Q: An arginine stands out on one helix of this site, amid leucines and acidic side chains. It belongs to the target, a protein-tyrosine-phosphatase-like N-terminal domain-containing protein from Raineyella, possibly just one domain of it.

Target: MDAERDRLISQIVRELTPGYRGVFDPDQIATVVNDAWDLLEHHSTINSYLPNLVTRRAREQLAALTAV

Starting nanobody: EVQLVESGGGLVQPGGSLRLSCAASGVTSDYTVMGWFRQAPGKGREFVATHSSIGGKERTNYADSVKGRFTISRDNAGNSVYLQMNSLRAEDTAVYYCLFQKIILDPSGRPYAYWGQGTQVTVSS

The two are predicted to dock like this:
Amino acid sequence: MDAERDRLISQIVRELTPGYRGVFDPDQIATVVNDAWDLLEHHSTINSYLPNLVTRRAREQLAALTAV
Amino acid sequence: EVQLVESGGGLVQPGGSLRLSCAASGVTSDYTVMGWFRQAPGKGREFVATHSSIGGKERTNYADSVKGRFTISRDNAGNSVYLQMNSLRAEDTAVYYCLFQKIILDPSGRPYAYWGQGTQVTVSS
Repeated sequence: MDAERDRLISQIVRELTPGYRGVFDPDQIATVVNDAWDLLEHHSTINSYLPNLVTRRAREQLAALTAV
Repeated sequence: EVQLVESGGGLVQPGGSLRLSCAASGVTSDYTVMGWFRQAPGKGREFVATHSSIGGKERTNYADSVKGRFTISRDNAGNSVYLQMNSLRAEDTAVYYCLFQKIILDPSGRPYAYWGQGTQVTVSS
């Protein structure tokens, strides 16, 4: 589980990074992705694939941090 | 209603230190992100540091430009966040904004970010 989670998180970070080049570095994106994973993992209404939910949630959190 | 009040800004020489404080009201201590962004004259708003808490799991992150010099911390109640700024440089001159983001447990919910009015930090010889 932990090794699989780490692999999936790395993949999600890699997918998100191009859209935030110059705004957030990969470490910052990874923090948001890990927070989203912790949030969604413990609220097991899992009718959807968890990495997809995490990606969507992380994207929304990153967008809120760039809004003025 | 969430309210954020920054303090601790001022004028300091290069190599000096300042400690910023952000007092928050209307916030919760868990399922939150608090942190700091800054905006220098003629530039866009830049990420500085965040502290998150999700179910008691805490994470911090820093912009590369401040790693090793700045430290974010949060008091035990979670209502205040601090930014210890050491080894200050002219490039750190900016208005520093405190932020608060509530993390909504509903996966379909959208996170909200609240911003303070800012505190000026000026690093000049």

How should I read the answers?

A: Every structure and binding effect is computed from modelled interfaces, not measured. Numbering runs sequentially along each chain, not by an antibody scheme. That arginine is target R57. Substitutions are always in the binder, and each candidate is compared with the running best, initially the starting nanobody.

Q: Would Y31N/L105T hurt how this binder sticks to the target?

A: No, likely no real effect is the prediction, so neither is kept. N31 in CDR1 still rests against target L39, and T105 in CDR3 against target L39 and H43. Smaller, polar side chains apparently preserve that packing.

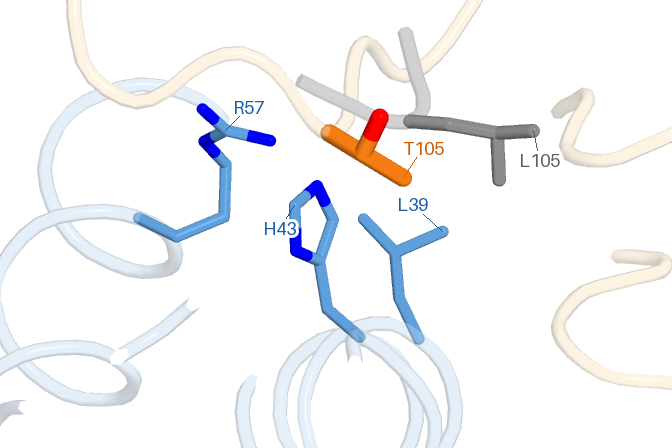
L105T beside target L39, H43 and R57, with the old side chain gray, the new one orange and target residues blue. Only one of the repeated predictions is pictured each time, with dashes for its possible hydrogen bonds; the discussion ignores those that don't recur across predictions.

Q: For S52K/P111Y, which way does binding move?

A: Downward: predicted binding deteriorates, and no reliable pose emerges. S52 in CDR2 normally hydrogen-bonds to target D35, while P111 in CDR3 lies against target E60 and Q61. Both replacements are bulkier, and either could be responsible.

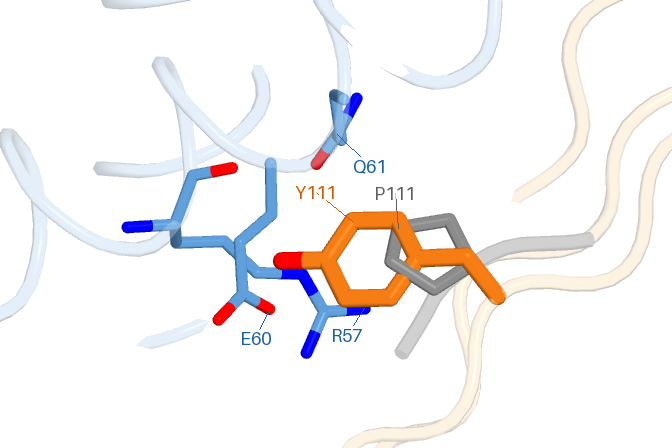
P111Y, laid onto the earlier design's pose, with target R57, E60 and Q61.

Q: What's the binding outcome of I103R/I104P?

A: A predicted reduction, with no dependable pose. In CDR3, I103 contacts target L39 and I104 makes a backbone hydrogen bond with target R57. An added arginine might repel that one, but proline also constrains the loop, and the effects can't be separated.

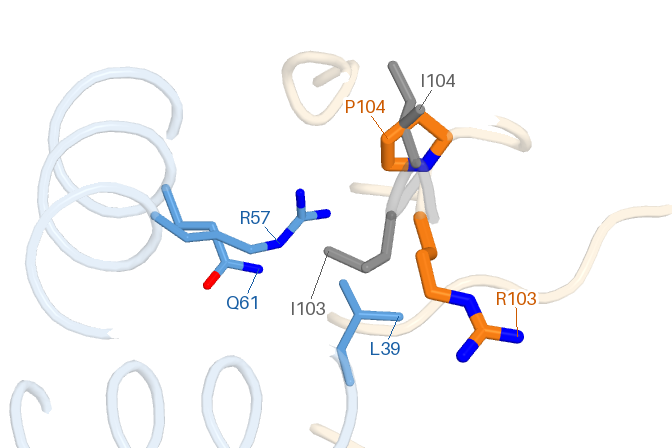
I103R/I104P with target L39, R57 and Q61.

Q: Would I54V weaken binding?

A: No, it's predicted to help, and this becomes the running best. Valine keeps isoleucine's contacts from CDR2 to target D35, D38 and L39. Elsewhere, binder Q101 gains a hydrogen bond to the backbone of target Q61, and framework F37 shifts from target L65 to F24. The shorter side chain may let the binder settle differently.

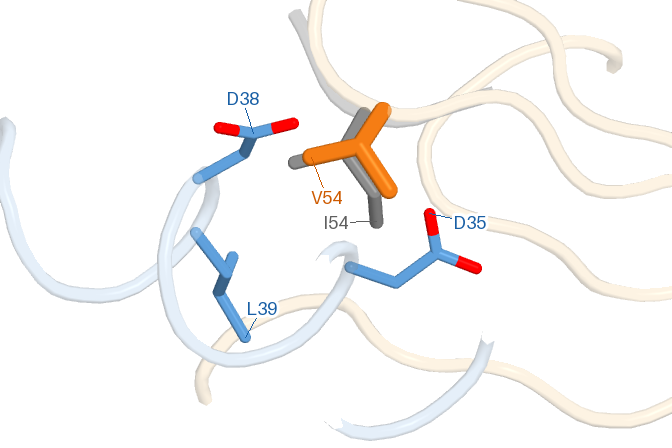
I54V with target D35, D38 and L39.

Q: Which direction does Q101L take binding?

A: No directional change is predicted, so it's set aside. This CDR3 leucine still meets target L65 but cannot make glutamine's hydrogen bond to Q61. A new backbone bond from binder G109 to target R57 may compensate.

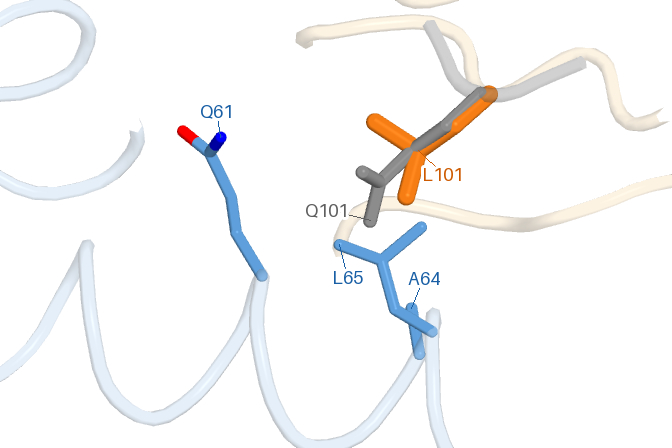
Q101L with target Q61, A64 and L65.

Q: What's the outcome of Y31A?

A: A reduction in predicted binding. Tyrosine leans on target L39, whereas alanine hardly reaches it. Since asparagine keeps that contact, the position seems to need some reach, though not necessarily a ring.

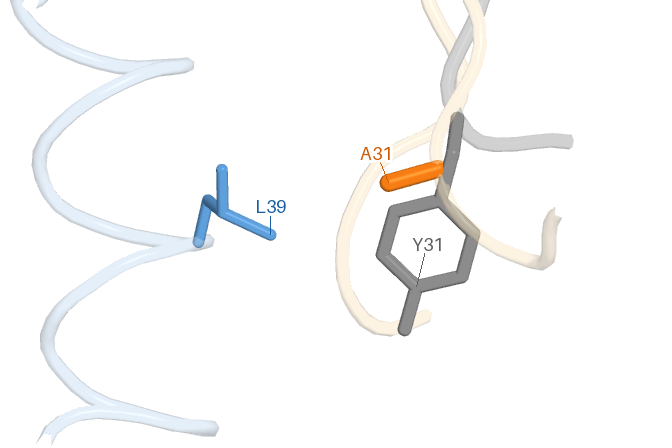
Y31A with target L39.

Q: Would Q101H/I103V/L105H hurt?

A: Yes, it's predicted to hurt badly, leaving no trustworthy pose. These CDR3 positions span much of the site: Q101 meets target Q61 and L65, I103 meets R57 and Q61, and L105 meets L39 and H43. No single substitution can be blamed.

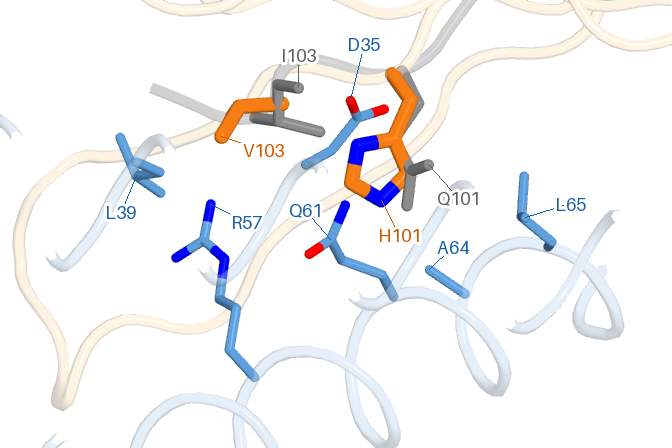
Q101H and I103V with target D35, L39, R57, Q61, A64 and L65.

Q: Which way does binding go with K102S/G109L?

A: Downward in the prediction. In CDR3, serine gives up lysine's faint contact with target R57, and leucine adds an equally faint one where glycine had none. Framework F47 also leaves target F24. These small changes don't clearly explain the decline.

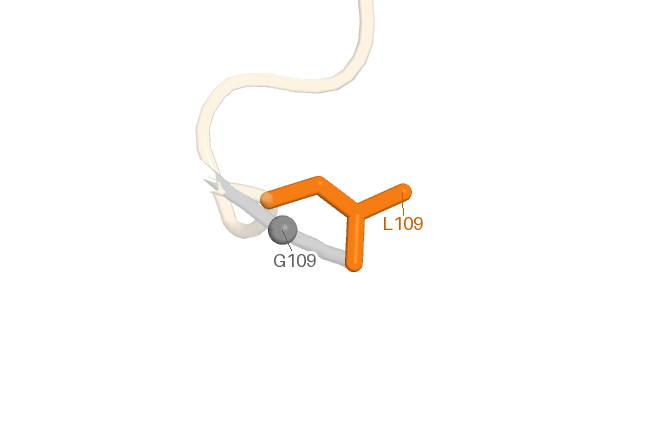
G109L, with no target residue close enough to be drawn.

Q: What comes of G55R/K57R?

A: No meaningful predicted shift, so the running best stands. In CDR2, R55 adds hydrogen bonds to the backbone of target D38 and L39 and lies against H42. Binder R57 forms a salt bridge with target D38, which lysine only grazes. It also approaches the like-charged target R5, perhaps offsetting the gains.

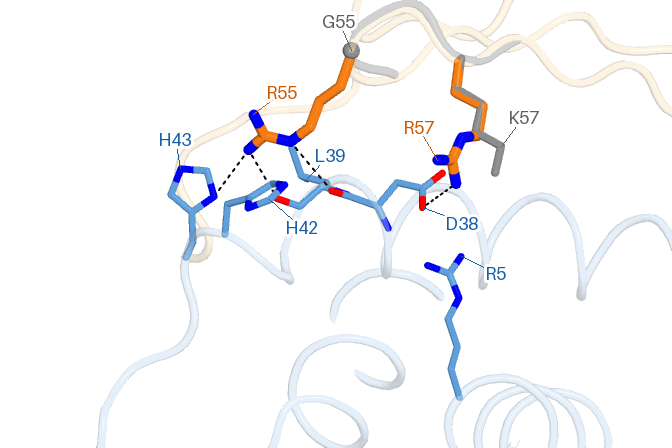
G55R/K57R with target R5, D38, L39, H42 and H43.

Q: Would P111K hurt binding?

A: Yes, severely, according to the prediction, and no convincing pose remains. Proline fits against target R57, E60 and Q61. Lysine could in principle pair with E60, but proline's compact shape and backbone restraint probably matter more.

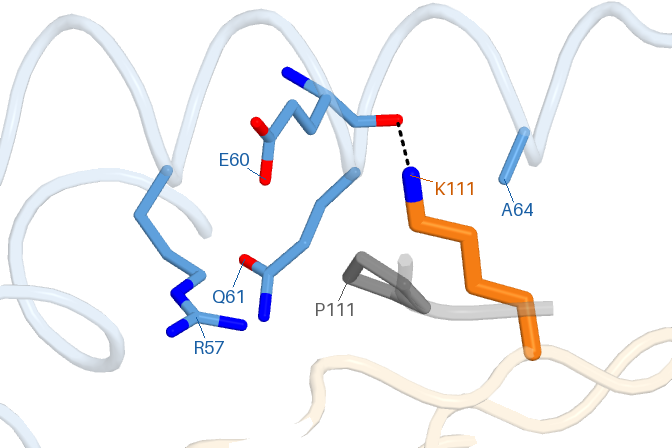
P111K with target R57, E60, Q61 and A64.

Q: For G55R/K57R/Q101L, what's the direction?

A: Upward: predicted binding improves, and all three join the running best. Binder R55 hydrogen-bonds to target H43 and the backbone of D38 and L39, while binder R57 pairs with D38. L101 trades a hydrogen bond for packing on target Q61, and binder F37 regains target L65. The arginine pair and the leucine each make no difference separately, so the benefit seems to need the combination.

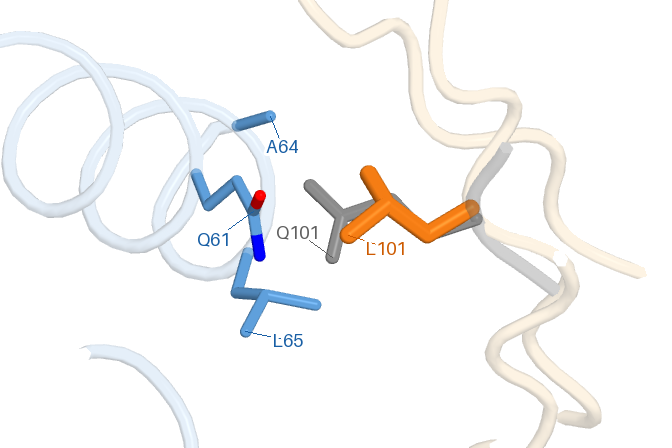
Q101L with target Q61, A64 and L65.

Q: What's the binding outcome of L101H/P111E?

A: A large predicted reduction, without a credible pose. L101 and P111 both lean on target Q61. Glutamate would put negative charge near target E60, though losing proline or introducing histidine could be enough.

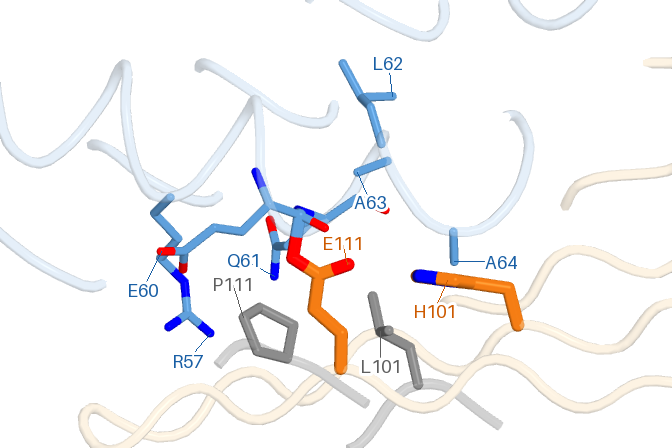
L101H/P111E with target R57, E60, Q61, L62, A63 and A64.

Q: Would R55L hurt?

A: Yes, it's predicted to hurt. Leucine stays against target H42 but loses arginine's hydrogen bonds to D38, L39 and H43, and binder V54 slips off target D38. A new bond from binder T50 to target Q28 apparently can't make up for that.

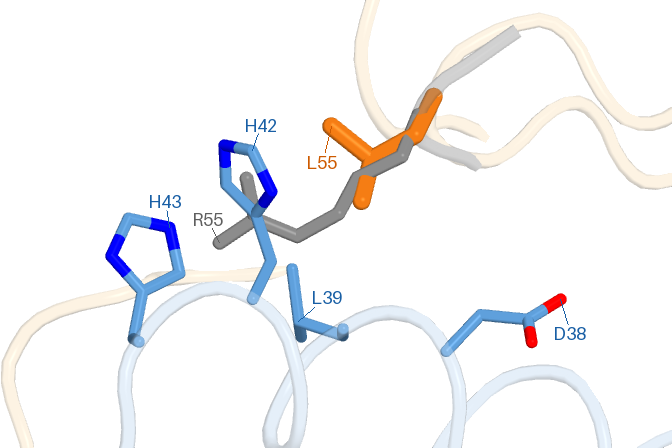
R55L with target D38, L39, H42 and H43.

Q: Which way does R55H/R59T move binding?

A: Sharply downward in the prediction, with no reliable pose. Besides R55's hydrogen bonds, this puts at stake the salt bridges from CDR2's R59 to target D35 and D38. Two shorter, largely uncharged residues probably suit that acidic patch poorly.

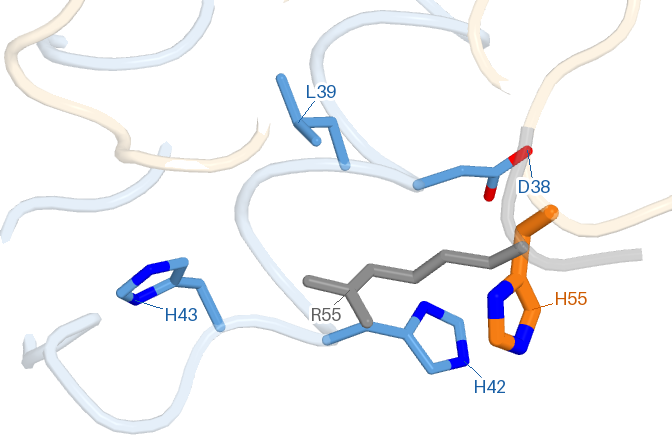
R55H with target D38, L39, H42 and H43.

Q: What's the outcome of I103Q/I104P?

A: A predicted improvement, and both are carried forward. The two isoleucines only brush the target in the running best. Q103 instead hydrogen-bonds to target R57 and Q61 and rests on L39, while P104 lies against R57 and makes a backbone hydrogen bond with it. Binder P107 gains target L40, H43 and L53. The contrast with I103R/I104P suggests glutamine suits this spot better than arginine, though the background also differs.

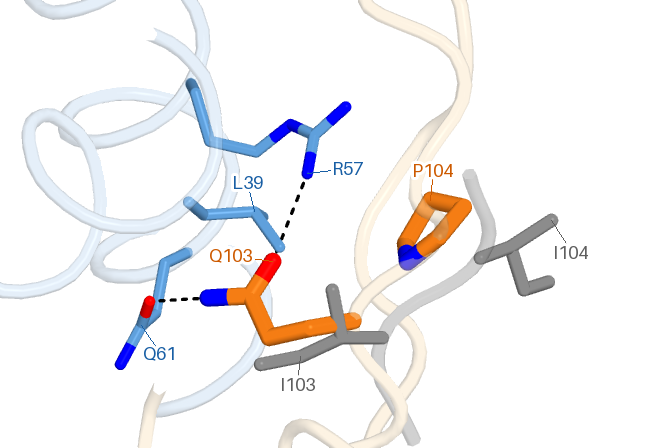
I103Q/I104P with target L39, R57 and Q61.

Q: Would Y31N/G109L hurt?

A: No, it should help, by the prediction, and it becomes the running best. N31 keeps contact with target L39, and L109 keeps glycine's backbone bond to target R57. The gains lie elsewhere: binder R110 forms a salt bridge with target E60, and binder Q103 and L105 settle against target R57 and L39 respectively, though R55 loses some contacts. The effect looks indirect, and neither substitution can take sole credit.

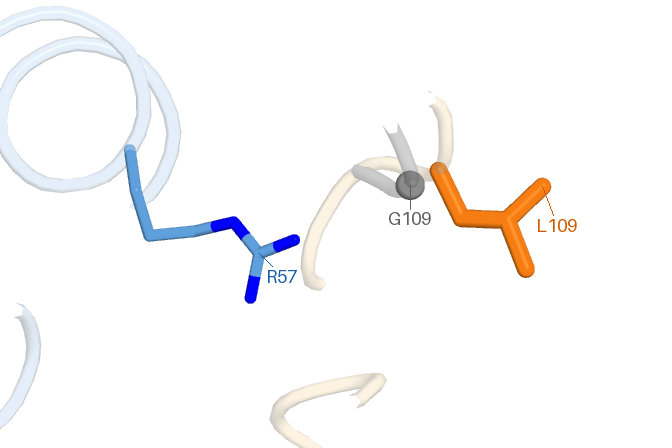
G109L with target R57.

Q: For S52K alone, what's the direction?

A: Steeply downward in predicted binding, with no dependable pose. Serine hydrogen-bonds to target D35. Lysine offers a complementary charge but is probably too long for the space.

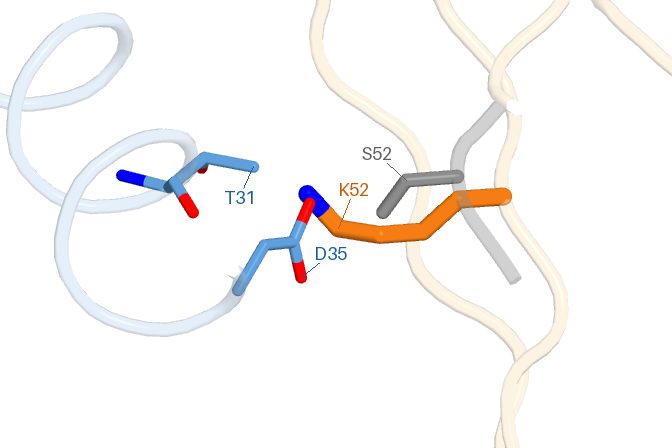
S52K, laid onto the earlier design's pose, with target T31 and D35.

Q: What's the binding outcome of V54A/R59M?

A: A large predicted reduction. Alanine only skims target D35, where valine covers D35, D38 and L39. Methionine keeps target T31 but loses N34 and both of arginine's salt bridges. Either loss could matter.

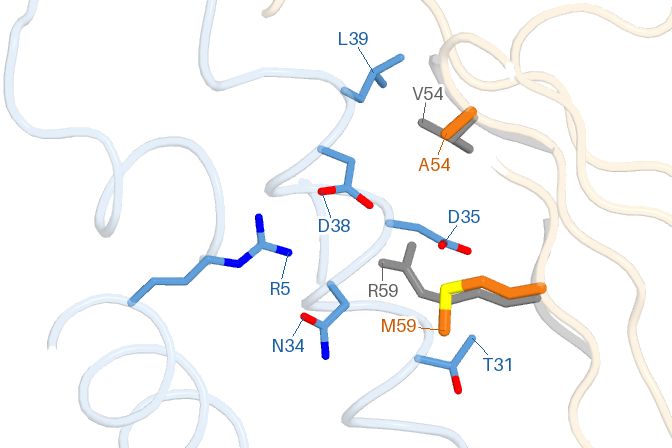
V54A/R59M with target R5, T31, N34, D35, D38 and L39.

Q: Would V33T/L105T/P107L hurt?

A: No, little real effect is predicted, so none is kept. Position 33 in CDR1 remains peripheral. T105 loosens contact with target L39, L107 largely gives up proline's packing on target L40, H43 and I46, and binder R110 loses target E60. The contacts don't explain why binding holds up.

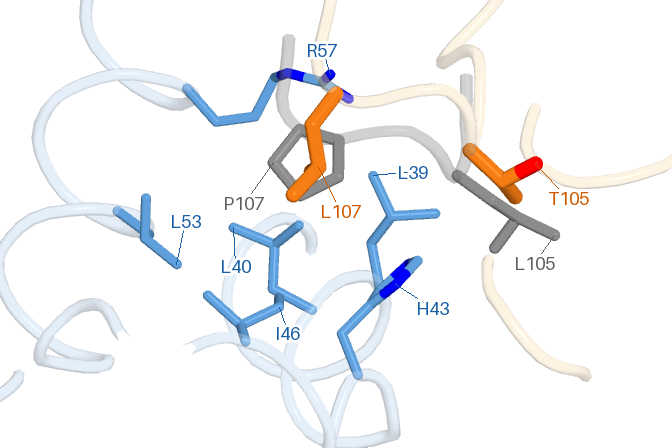
L105T and P107L with target L39, L40, H43, I46, L53 and R57.

Q: Which design is best overall?

A: The one carrying Y31N/I54V/G55R/K57R/Q101L/I103Q/I104P/G109L. It's predicted to bind far better than the start, with a confidently modelled interface.

Final sequence: EVQLVESGGGLVQPGGSLRLSCAASGVTSDNTVMGWFRQAPGKGREFVATHSSVRGRERTNYADSVKGRFTISRDNAGNSVYLQMNSLRAEDTAVYYCLFLKQPLDPSLRPYAYWGQGTQVTVSS

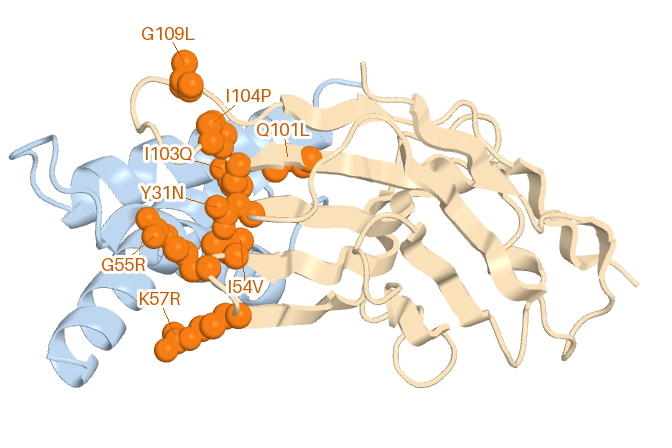
The whole final complex, target pale blue and binder pale orange, with side chains that differ from the start as orange spheres.

Q: What does this target want from a binder?

A: Around target D35, D38 and L39, the predictions favor a small hydrogen-bonding serine at binder position 52, valine at 54, and arginines at 55, 57 and 59 for hydrogen bonds and salt bridges. Position 31 needs enough reach to meet target L39, and asparagine suffices.

Around target R57, E60 and Q61, they favor Q103 together with P104, backbone hydrogen bonds from CDR3, R110 for a salt bridge, and compact P111. Binder L101, helpful in combination, joins F37, L99 and W115 in a hydrophobic cover over target L65.

They disfavor lysine at 52 or 111, alanine at 31 and leucine at 55. Tyrosine or glutamate at 111, histidine at 101, arginine at 103 and removal of R59 also look risky, though these appear only alongside other substitutions. A complementary charge seems useful only where the side chain also fits.